# Side-chain swaps in a nanobody against an aspartate/homoserine dehydrogenase NAD-binding domain

The surface that this nanobody covers is mostly helical and rich in acidic side chains, with a methionine and several small residues among them. It belongs to an aspartate/homoserine dehydrogenase NAD-binding domain-containing protein from Alphaproteobacteria. All structures and binding effects described here are computed, and none is measured.

Target sequence: MTEDINVALVGLGRIGSQFATSLARQIDQRAKAINIVAVAEQDPNSETAQMFADDDVPVYTDAAEIVELSDEVDIIFDLTGVPSVTQDLRDSLEMTGNRHTVVVPEVVARLLWEFLEEGVPLLAPIR

Starting nanobody (VHH, 113 residues): QVQLQESGGGLVQAGGSLRLSCAASGNIDVSNSVGWYRQAPGKEREFVAAILRSGSTNYADSVKGRFTISRDNAKNTVYLQMNSLKPEDTAVYYCASFPTKYWGQGTQVTVSS

Here is the predicted structure of the unmutated complex.
């Protein structure tokens, strides 16, 4: 029996919201065994955070709260692009003895976007 | 050499309070992530509370609402305020810094019924 993959999303700014919305849509459209089990966003006015709250997905304002879900989360996507956020999450996982959950940086989300939204560019920084 | 030193342990009646201190010295800076752990006789060491570099905090479910972790960077010290203590809180309490993985030597907390 294949178990679902539980993911959490940190940072619902412009890029993070685009990724989160696309991922949620692709999960539904393709009936994938992937669950978005939590999101974290500091901005209380985030429309994307509210969308997840309306679907009964827990929304946190402090990303460290996601670590309290312990082994229920397989992957945390750090969509903030801020290295200190990634390090805080990794420290918190190690400190709480969680050897299961993986924190992946924004570049992994950009890689996945190329497969999720063929031909639709993510809102990337101007080069 | 001892670079993290716990203090503030002791004997206290159930319902009482204690404040533990974790003083860092040498090259250890408590502005990094610091955690409190405890080990009761016959049990494995368990997580109690953490304060991260950002100032964010985490707590074990068993202590939420009763314990508060805080940091004083000027004194290079992290504190654990323990209120509403229960006999099951009896343990040796350790602090540790991360990602450096330095550990203190521990301070005994005993909560009598």
């Amino acid at each position: 029996m294949t178990e679902d993959i539980n993911v959490a999303l940190v940072g619902l700014g412009r890029i993070g919201s685009q990724f989160a919305t696309s991922l949620a849509r692709q999960i539904d459209q393709r009936a994938k065994a992937i669950n978005i089990v939590a999101v974290a966003e500091q901005d209380p006015n985030s429309e994307t955070a509210q969308m997840f709250a309306d679907d009964d997905v827990p929304v946190y304002t402090d990303a460290a709260e996601i670590v309290e879900l312990s082994d229920e989360v397989d992957i945390i996507f750090d969509l903030t692009g801020v290295p200190s956020v990634t390090q805080d999450l990794r420290d918190s996982l190690e400190m709480t003895g969680n050897r299961h959950t993986v924190v992946v940086p924004e570049v992994v989300a950009r890689l996945l976007w190329e497969f999720l939204e063929e031909g639709v560019p993510l809102l990337a920084p101007i080069r | 050499q001892v670079q993290l030193q716990e203090s503030g342990g002791g004997l206290v009646q159930a319902g009482g309070s204690l404040r533990l201190s974790c003083a860092a010295s040498g090259n250890i800076d408590v502005s990094n992530s610091v955690g409190w752990y405890r080990q009761a006789p016959g049990k494995e060491r368990e997580f109690v509370a953490a304060i991260l570099r950002s100032g964010s905090t985490n707590y074990a479910d068993s202590v939420k609402g009763r314990f508060t972790i805080s940091r004083d960077n000027a004194k290079n010290t992290v504190y654990l305020q323990m209120n509403s203590l229960k006999p099951e809180d009896t343990a040796v309490y350790y602090c540790a810094s991360f990602p450096t993985k330095y550990w203190g030597q521990g301070t005994q907390v005993t909560v009598s019924s």

Numbering runs sequentially along each chain and follows no antibody scheme. In the starting model, binder residues S33, Y37, A50 and F98 surround target M95, while CDR2 reaches target D62, A64, D88 and S92. Binder K64 and K101 form salt bridges with target E68 and E94, respectively. Each mutant carries one swap in the binder and is compared with the template, the best design up to that point.

## G35L

Applied to this binder, G35L is predicted to be highly detrimental to binding. G35, in CDR1, only grazes target M95, and with leucine there the model finds no reliable binding mode. Leucine is chemically a good partner for methionine, so the likely problem is a lack of room for it. The starting design remains the template.

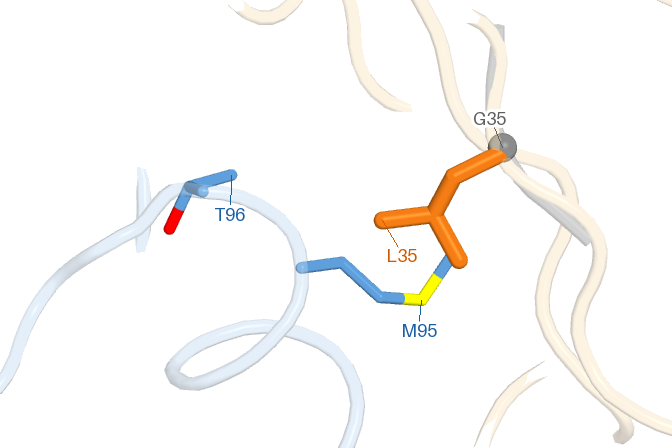
G35L is overlaid on the template's pose near target M95 and T96, with the old side chain in gray, the new one in orange and target residues in blue. Throughout, dashed lines are the polar contacts of just the one model drawn; the text follows the consensus of the predictions, so the two can differ.

## L52A

When L52A is introduced, the modelled complex is much weaker. L52, in CDR2, rests against target D88 and S92, which lie one helical turn apart. The alanine mutant cannot be placed with confidence, plausibly because a methyl group is too short to cover this stretch of helix. Leucine stays.

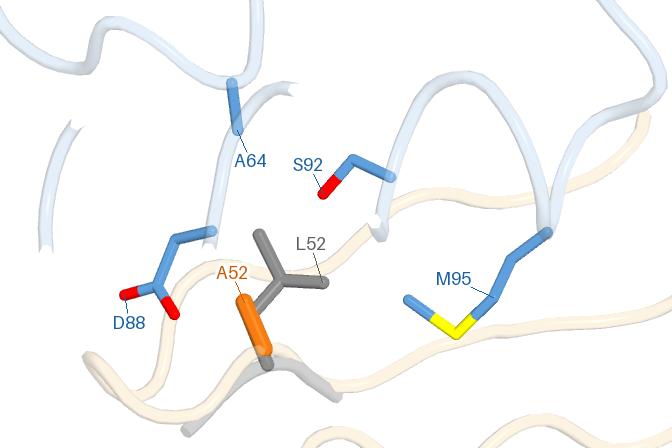
L52A is shown with target A64, D88, S92 and M95.

## A50S

The prediction for A50S is a much worse binder. The methyl group of A50, in CDR2, lies against target M95, whereas the serine mutant has no dependable pose. Serine adds little bulk, which suggests that the cost comes from burying a hydroxyl beside a nonpolar side chain. The swap is dropped.

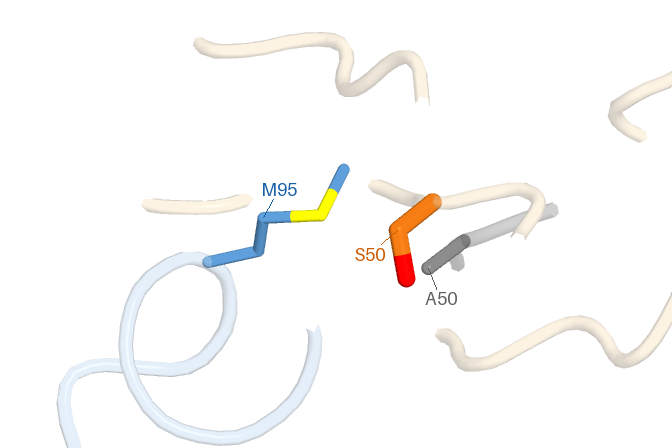
A50S is shown beside target M95.

## N58W

Incorporating N58W is expected to reduce affinity sharply. N58, in CDR2, hydrogen-bonds to target S92 and to the backbone of target A64. No convincing complex emerges with tryptophan, whose fused rings may be too large for the space between these residues. The template is unchanged.

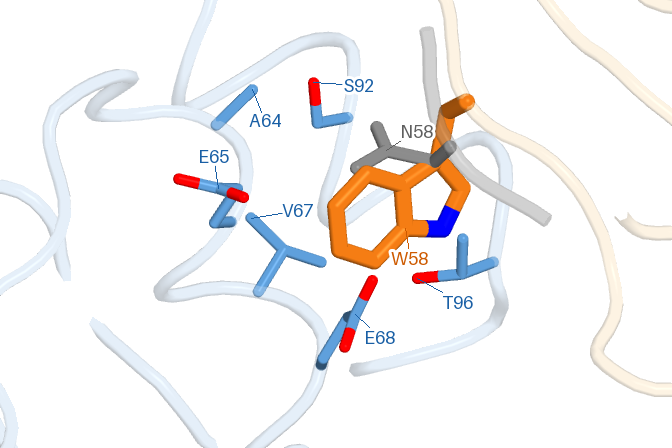
N58W is shown among target A64, V67, E68, S92 and T96.

## L52F

With L52F, predicted binding suffers badly. The contact of binder L52 with target D88 and S92 gives way to an uncertain placement of the whole nanobody. Phenylalanine keeps the position hydrophobic, so this result and that of L52A suggest that the size and branched shape of leucine matter. L52 is retained.

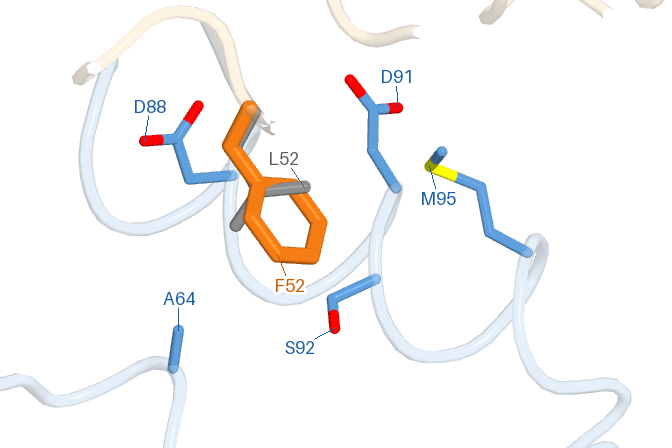
L52F is laid onto the template's pose with target A64, D88, D91, S92 and M95.

## S33K

The S33K mutant looks like a large step backward in predicted binding. S33, in CDR1, hydrogen-bonds to target D91 and sits snugly against both D91 and M95. Lysine could in principle pair with the aspartate, yet the mutant has no well-defined pose. The site is probably too cramped for a long side chain, and the swap is not kept.

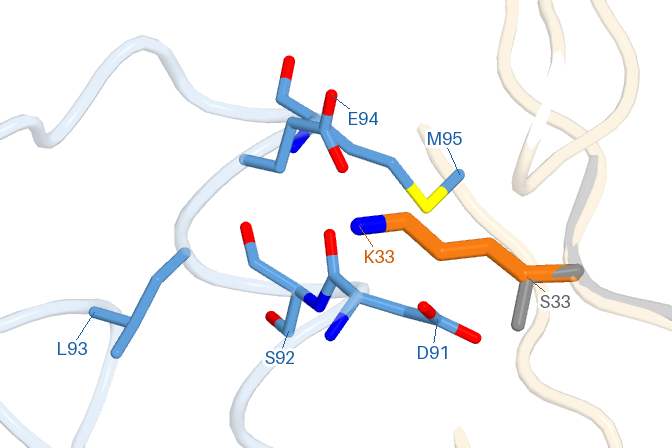
S33K is superposed on the template's pose beside target D91, S92, E94 and M95.

## S33A

In this binder, S33A is predicted to be about neutral for binding. Alanine loses the hydrogen bond to target D91 but preserves the close fit against target D91 and M95. The hydroxyl therefore appears to contribute little, and compactness seems to be the more useful property of serine here. With no clear gain, the template keeps S33.

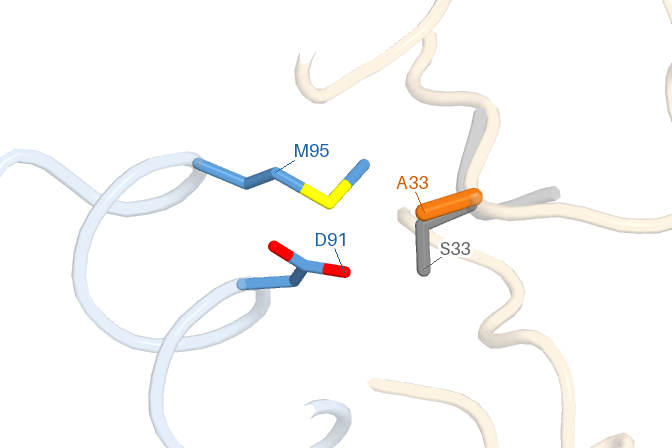
S33A is shown with target D91 and M95.

## G35D

Once G35D is introduced, the computed complex is far weaker. In place of the light contact between binder G35 and target M95, there is no trustworthy interface to inspect. Aspartate may crowd the site, and it would also bring a negative charge close to a methionine on an already acidic surface. Glycine stays.

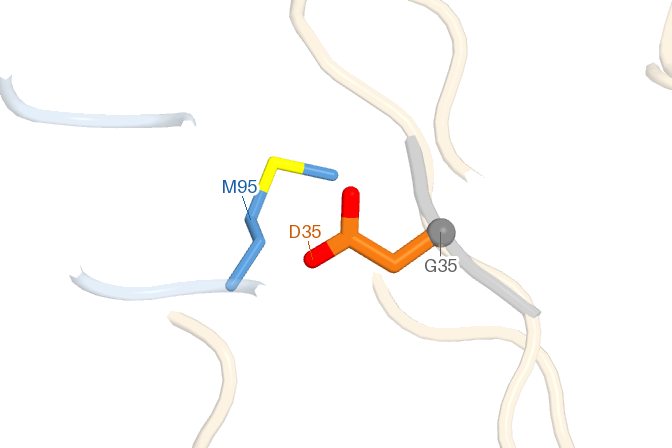
G35D is overlaid on the template's pose next to target M95.

## G35Y

G35Y is computed to give a much poorer binder. Glycine just reaches target M95, and the tyrosine mutant does not settle into a credible pose. Aromatic rings often associate well with methionine, but that requires space, which this CDR1 position seems to lack. The swap is discarded.

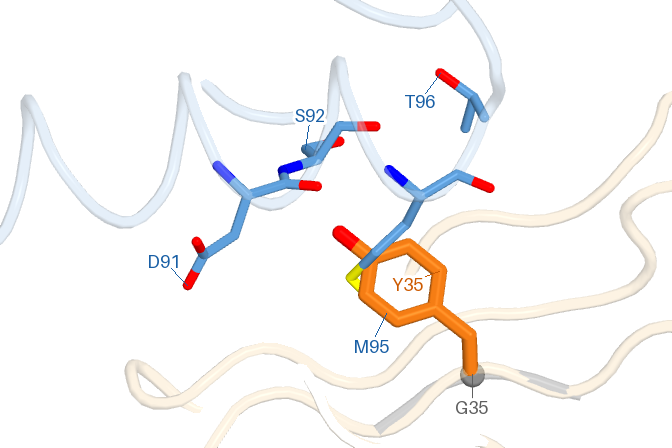
G35Y is laid onto the template's pose with target D91, S92, M95 and T96.

## P99Y

Incorporating P99Y is predicted to lower affinity greatly. P99, in CDR3, makes only marginal contact with target D91, and the mutant's position on the target is unresolved. So slight a contact does not explain the loss. Proline may help to shape the loop, or tyrosine may simply not fit. The template retains P99.

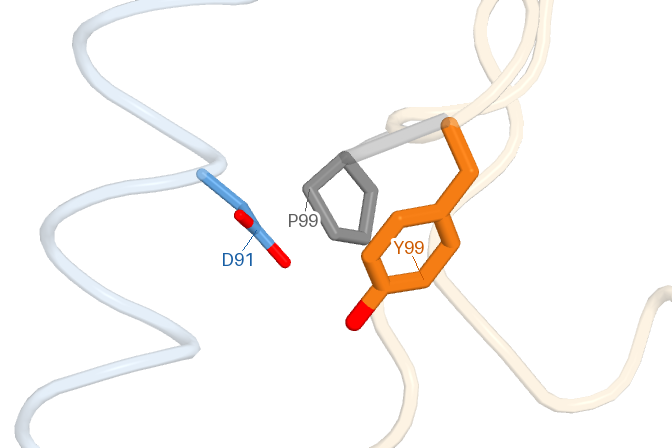
P99Y is superposed on the template's pose near target D91.

## N58F

In the case of N58F, predicted binding improves. This CDR2 position gives up its hydrogen bonds to target A64 and S92, and the phenyl ring instead lies against target V67, S92 and T96. Covering the nonpolar parts of valine and threonine apparently outweighs the lost polar contacts. The contrast with N58W suggests that the patch accepts a single ring but not the larger indole. The N58F mutant becomes the template.

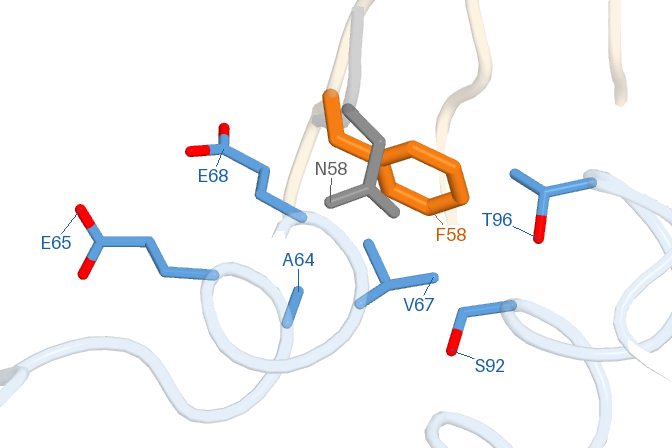
N58F is shown among target A64, V67, E68, S92 and T96.

## F98Y

The F98Y mutant looks like a step backward in modelled binding relative to the N58F template. In CDR3, both the old and the new ring lean on target E94 and M95, so the contacts do not account for the difference. One possibility is that the added hydroxyl is partly shielded from water without gaining a partner. F98 is kept.

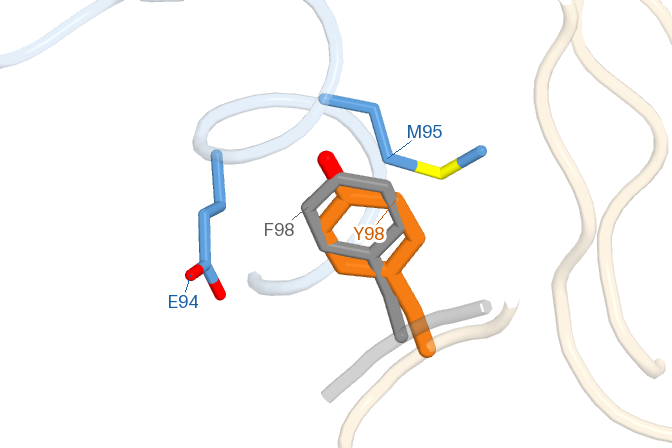
F98Y is shown with target E94 and M95.

## G35K

Applied to the N58F template, G35K is predicted to be severely detrimental to binding. The glancing contact of glycine with target M95 is again replaced by an unreliable pose. Aliphatic, acidic, aromatic and basic side chains all fare badly here, which points to a limit on space or backbone geometry more than to charge. G35 remains.

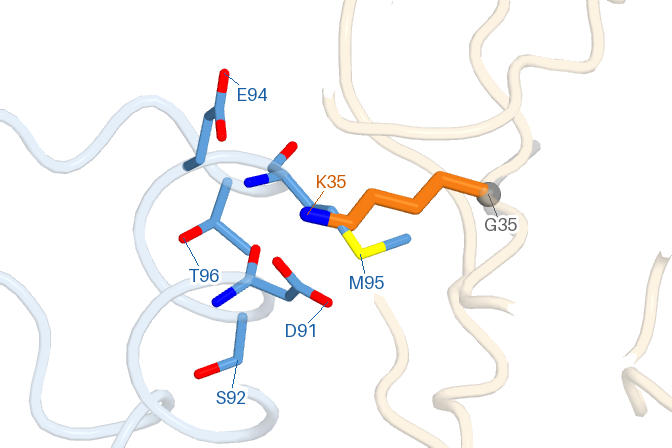
G35K is overlaid on the template's pose with target D91, S92, E94, M95 and T96.

## L52Y

When L52Y is introduced, the predicted complex is much weaker. Tyrosine keeps the contacts that leucine makes with target D88 and S92, extends to target A64, D91 and M95, and hydrogen-bonds to S92. Meanwhile, binder F58 loses contact with target S92 and picks up target E68.

A broader footprint is thus no guarantee of a better fit. As with L52F, the ring probably crowds the site, and here it may also disturb the neighbouring phenylalanine. The template keeps L52.

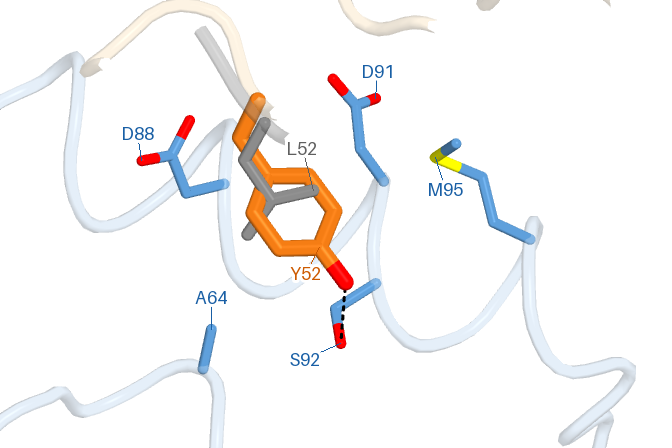
L52Y is shown with target A64, D88, D91, S92 and M95.

## S56G

S56G is expected to make a worse binder. S56, in CDR2, hydrogen-bonds to D62 in a loop of the target, whereas glycine merely brushes that residue. Loss of the bond between hydroxyl and carboxylate is the simplest explanation, although extra flexibility in CDR2 could contribute. Serine is retained.

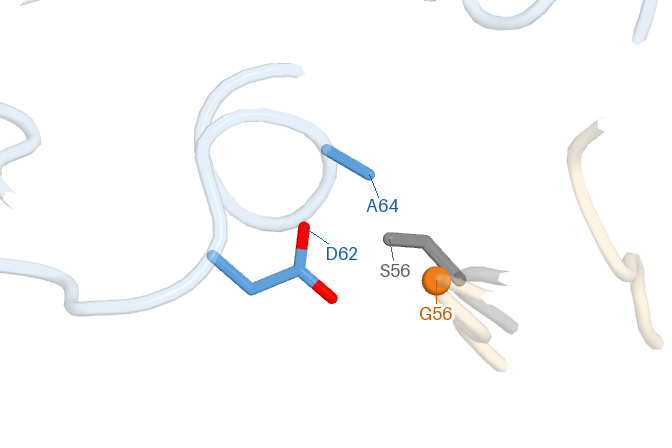
S56G is shown near target D62 and A64.

## S54L

Incorporating S54L is predicted to boost affinity. S54, in CDR2, hydrogen-bonds to target D88 through both its side chain and its backbone. Leucine keeps the backbone bond and trades the other for close contact with target S84, V85 and D88. The backbone of binder R53 also gains a hydrogen bond to target D88.

The benefit plausibly comes from covering more of the helix while the binder's main chain satisfies the aspartate. The swap is carried forward, making S54L/N58F the template.

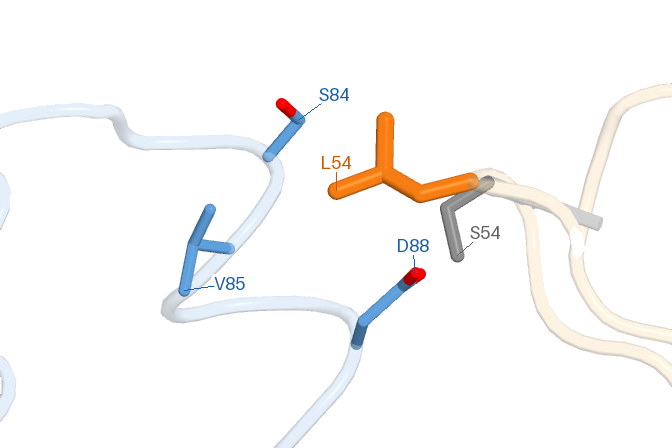
S54L is shown with target S84, V85 and D88.

## S33R

With S33R, computed binding suffers heavily relative to the S54L/N58F template. Serine fits against target D91 and M95 and hydrogen-bonds to the former, but the arginine mutant has no secure placement. As with lysine, any attraction to the acidic helix seems unable to pay for the added length. The swap is rejected.

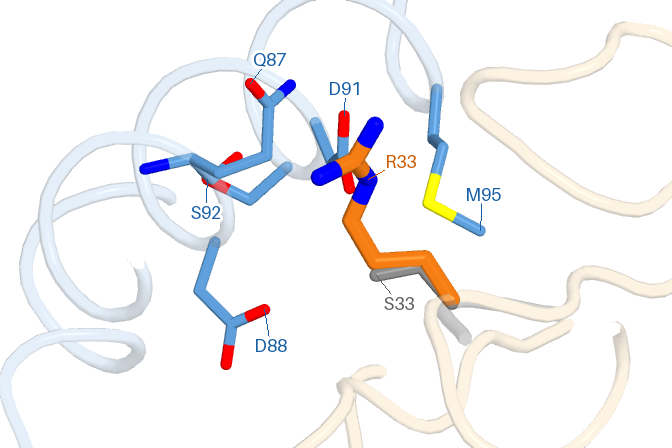
S33R is laid onto the template's pose with target Q87, D88, D91, S92 and M95.

## S33N

The S33N mutant looks like a setback for predicted binding. The nanobody adopts a different pose, in which its residue 33 leaves target D91 and M95 and only skims target E68. Even a modest increase in size may be enough to disfavor the original arrangement, consistent with the tolerance of alanine and the poor showing of lysine and arginine. S33 stays.

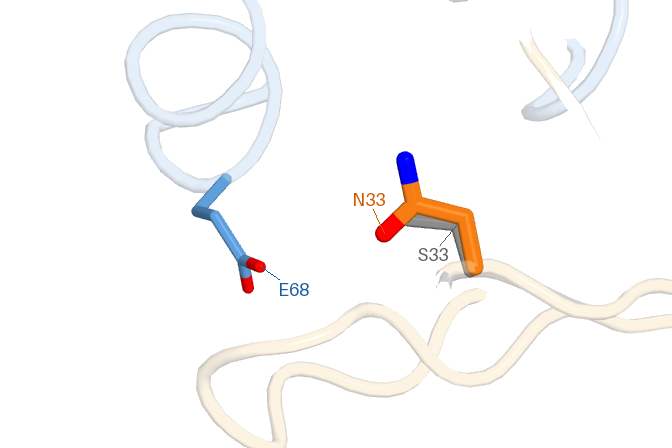
S33N is shown near target E68, with the template binder laid onto the mutant's pose.

## The resulting design

The best design overall is S54L/N58F. It is predicted to bind far better than the starting nanobody, and its interface is modelled with confidence.

Final sequence: QVQLQESGGGLVQAGGSLRLSCAASGNIDVSNSVGWYRQAPGKEREFVAAILRLGSTFYADSVKGRFTISRDNAKNTVYLQMNSLKPEDTAVYYCASFPTKYWGQGTQVTVSS

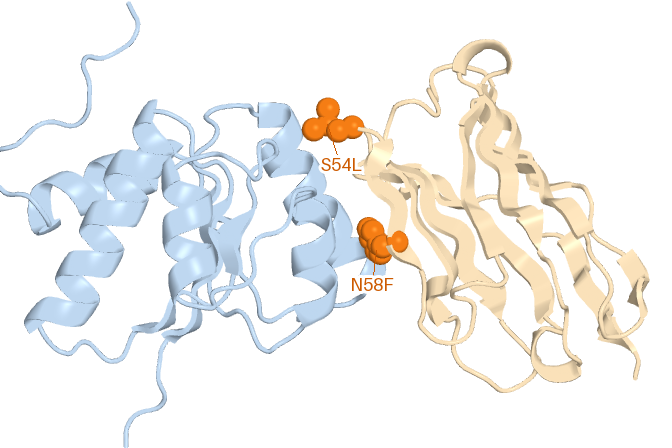
The whole final complex is shown with the target in pale blue, the binder in pale orange and the swapped side chains, L54 and F58, as orange spheres.

## What the predictions favor on this target

Around target M95, the predictions favor compact binder residues: serine or alanine at 33, glycine at 35 and alanine at 50. Nearby, they prefer leucine at binder position 52, phenylalanine at 98 and proline at 99. The predicted gains lie on either side of this center, where hydrophobic side chains replace polar ones in CDR2. Binder L54 covers target S84, V85 and D88, and binder F58 covers target V67, S92 and T96.

Polar contacts complete the modelled interface. Binder S56 is favored over glycine opposite target D62, and the backbones of binder R53 and L54 engage target D88. The salt bridges of binder K64 and K101, the hydrogen bond from binder Y37 to the backbone of target M95, and the contact of binder F47 with target T96 all persist, although no swap tests their value.

In the binder, the predictions argue against enlarging positions 33 and 35, even with a charge that complements the acidic target. They also disfavor alanine or an aromatic ring at 52, tryptophan at 58, tyrosine at 99, and an added hydroxyl at 50 or 98.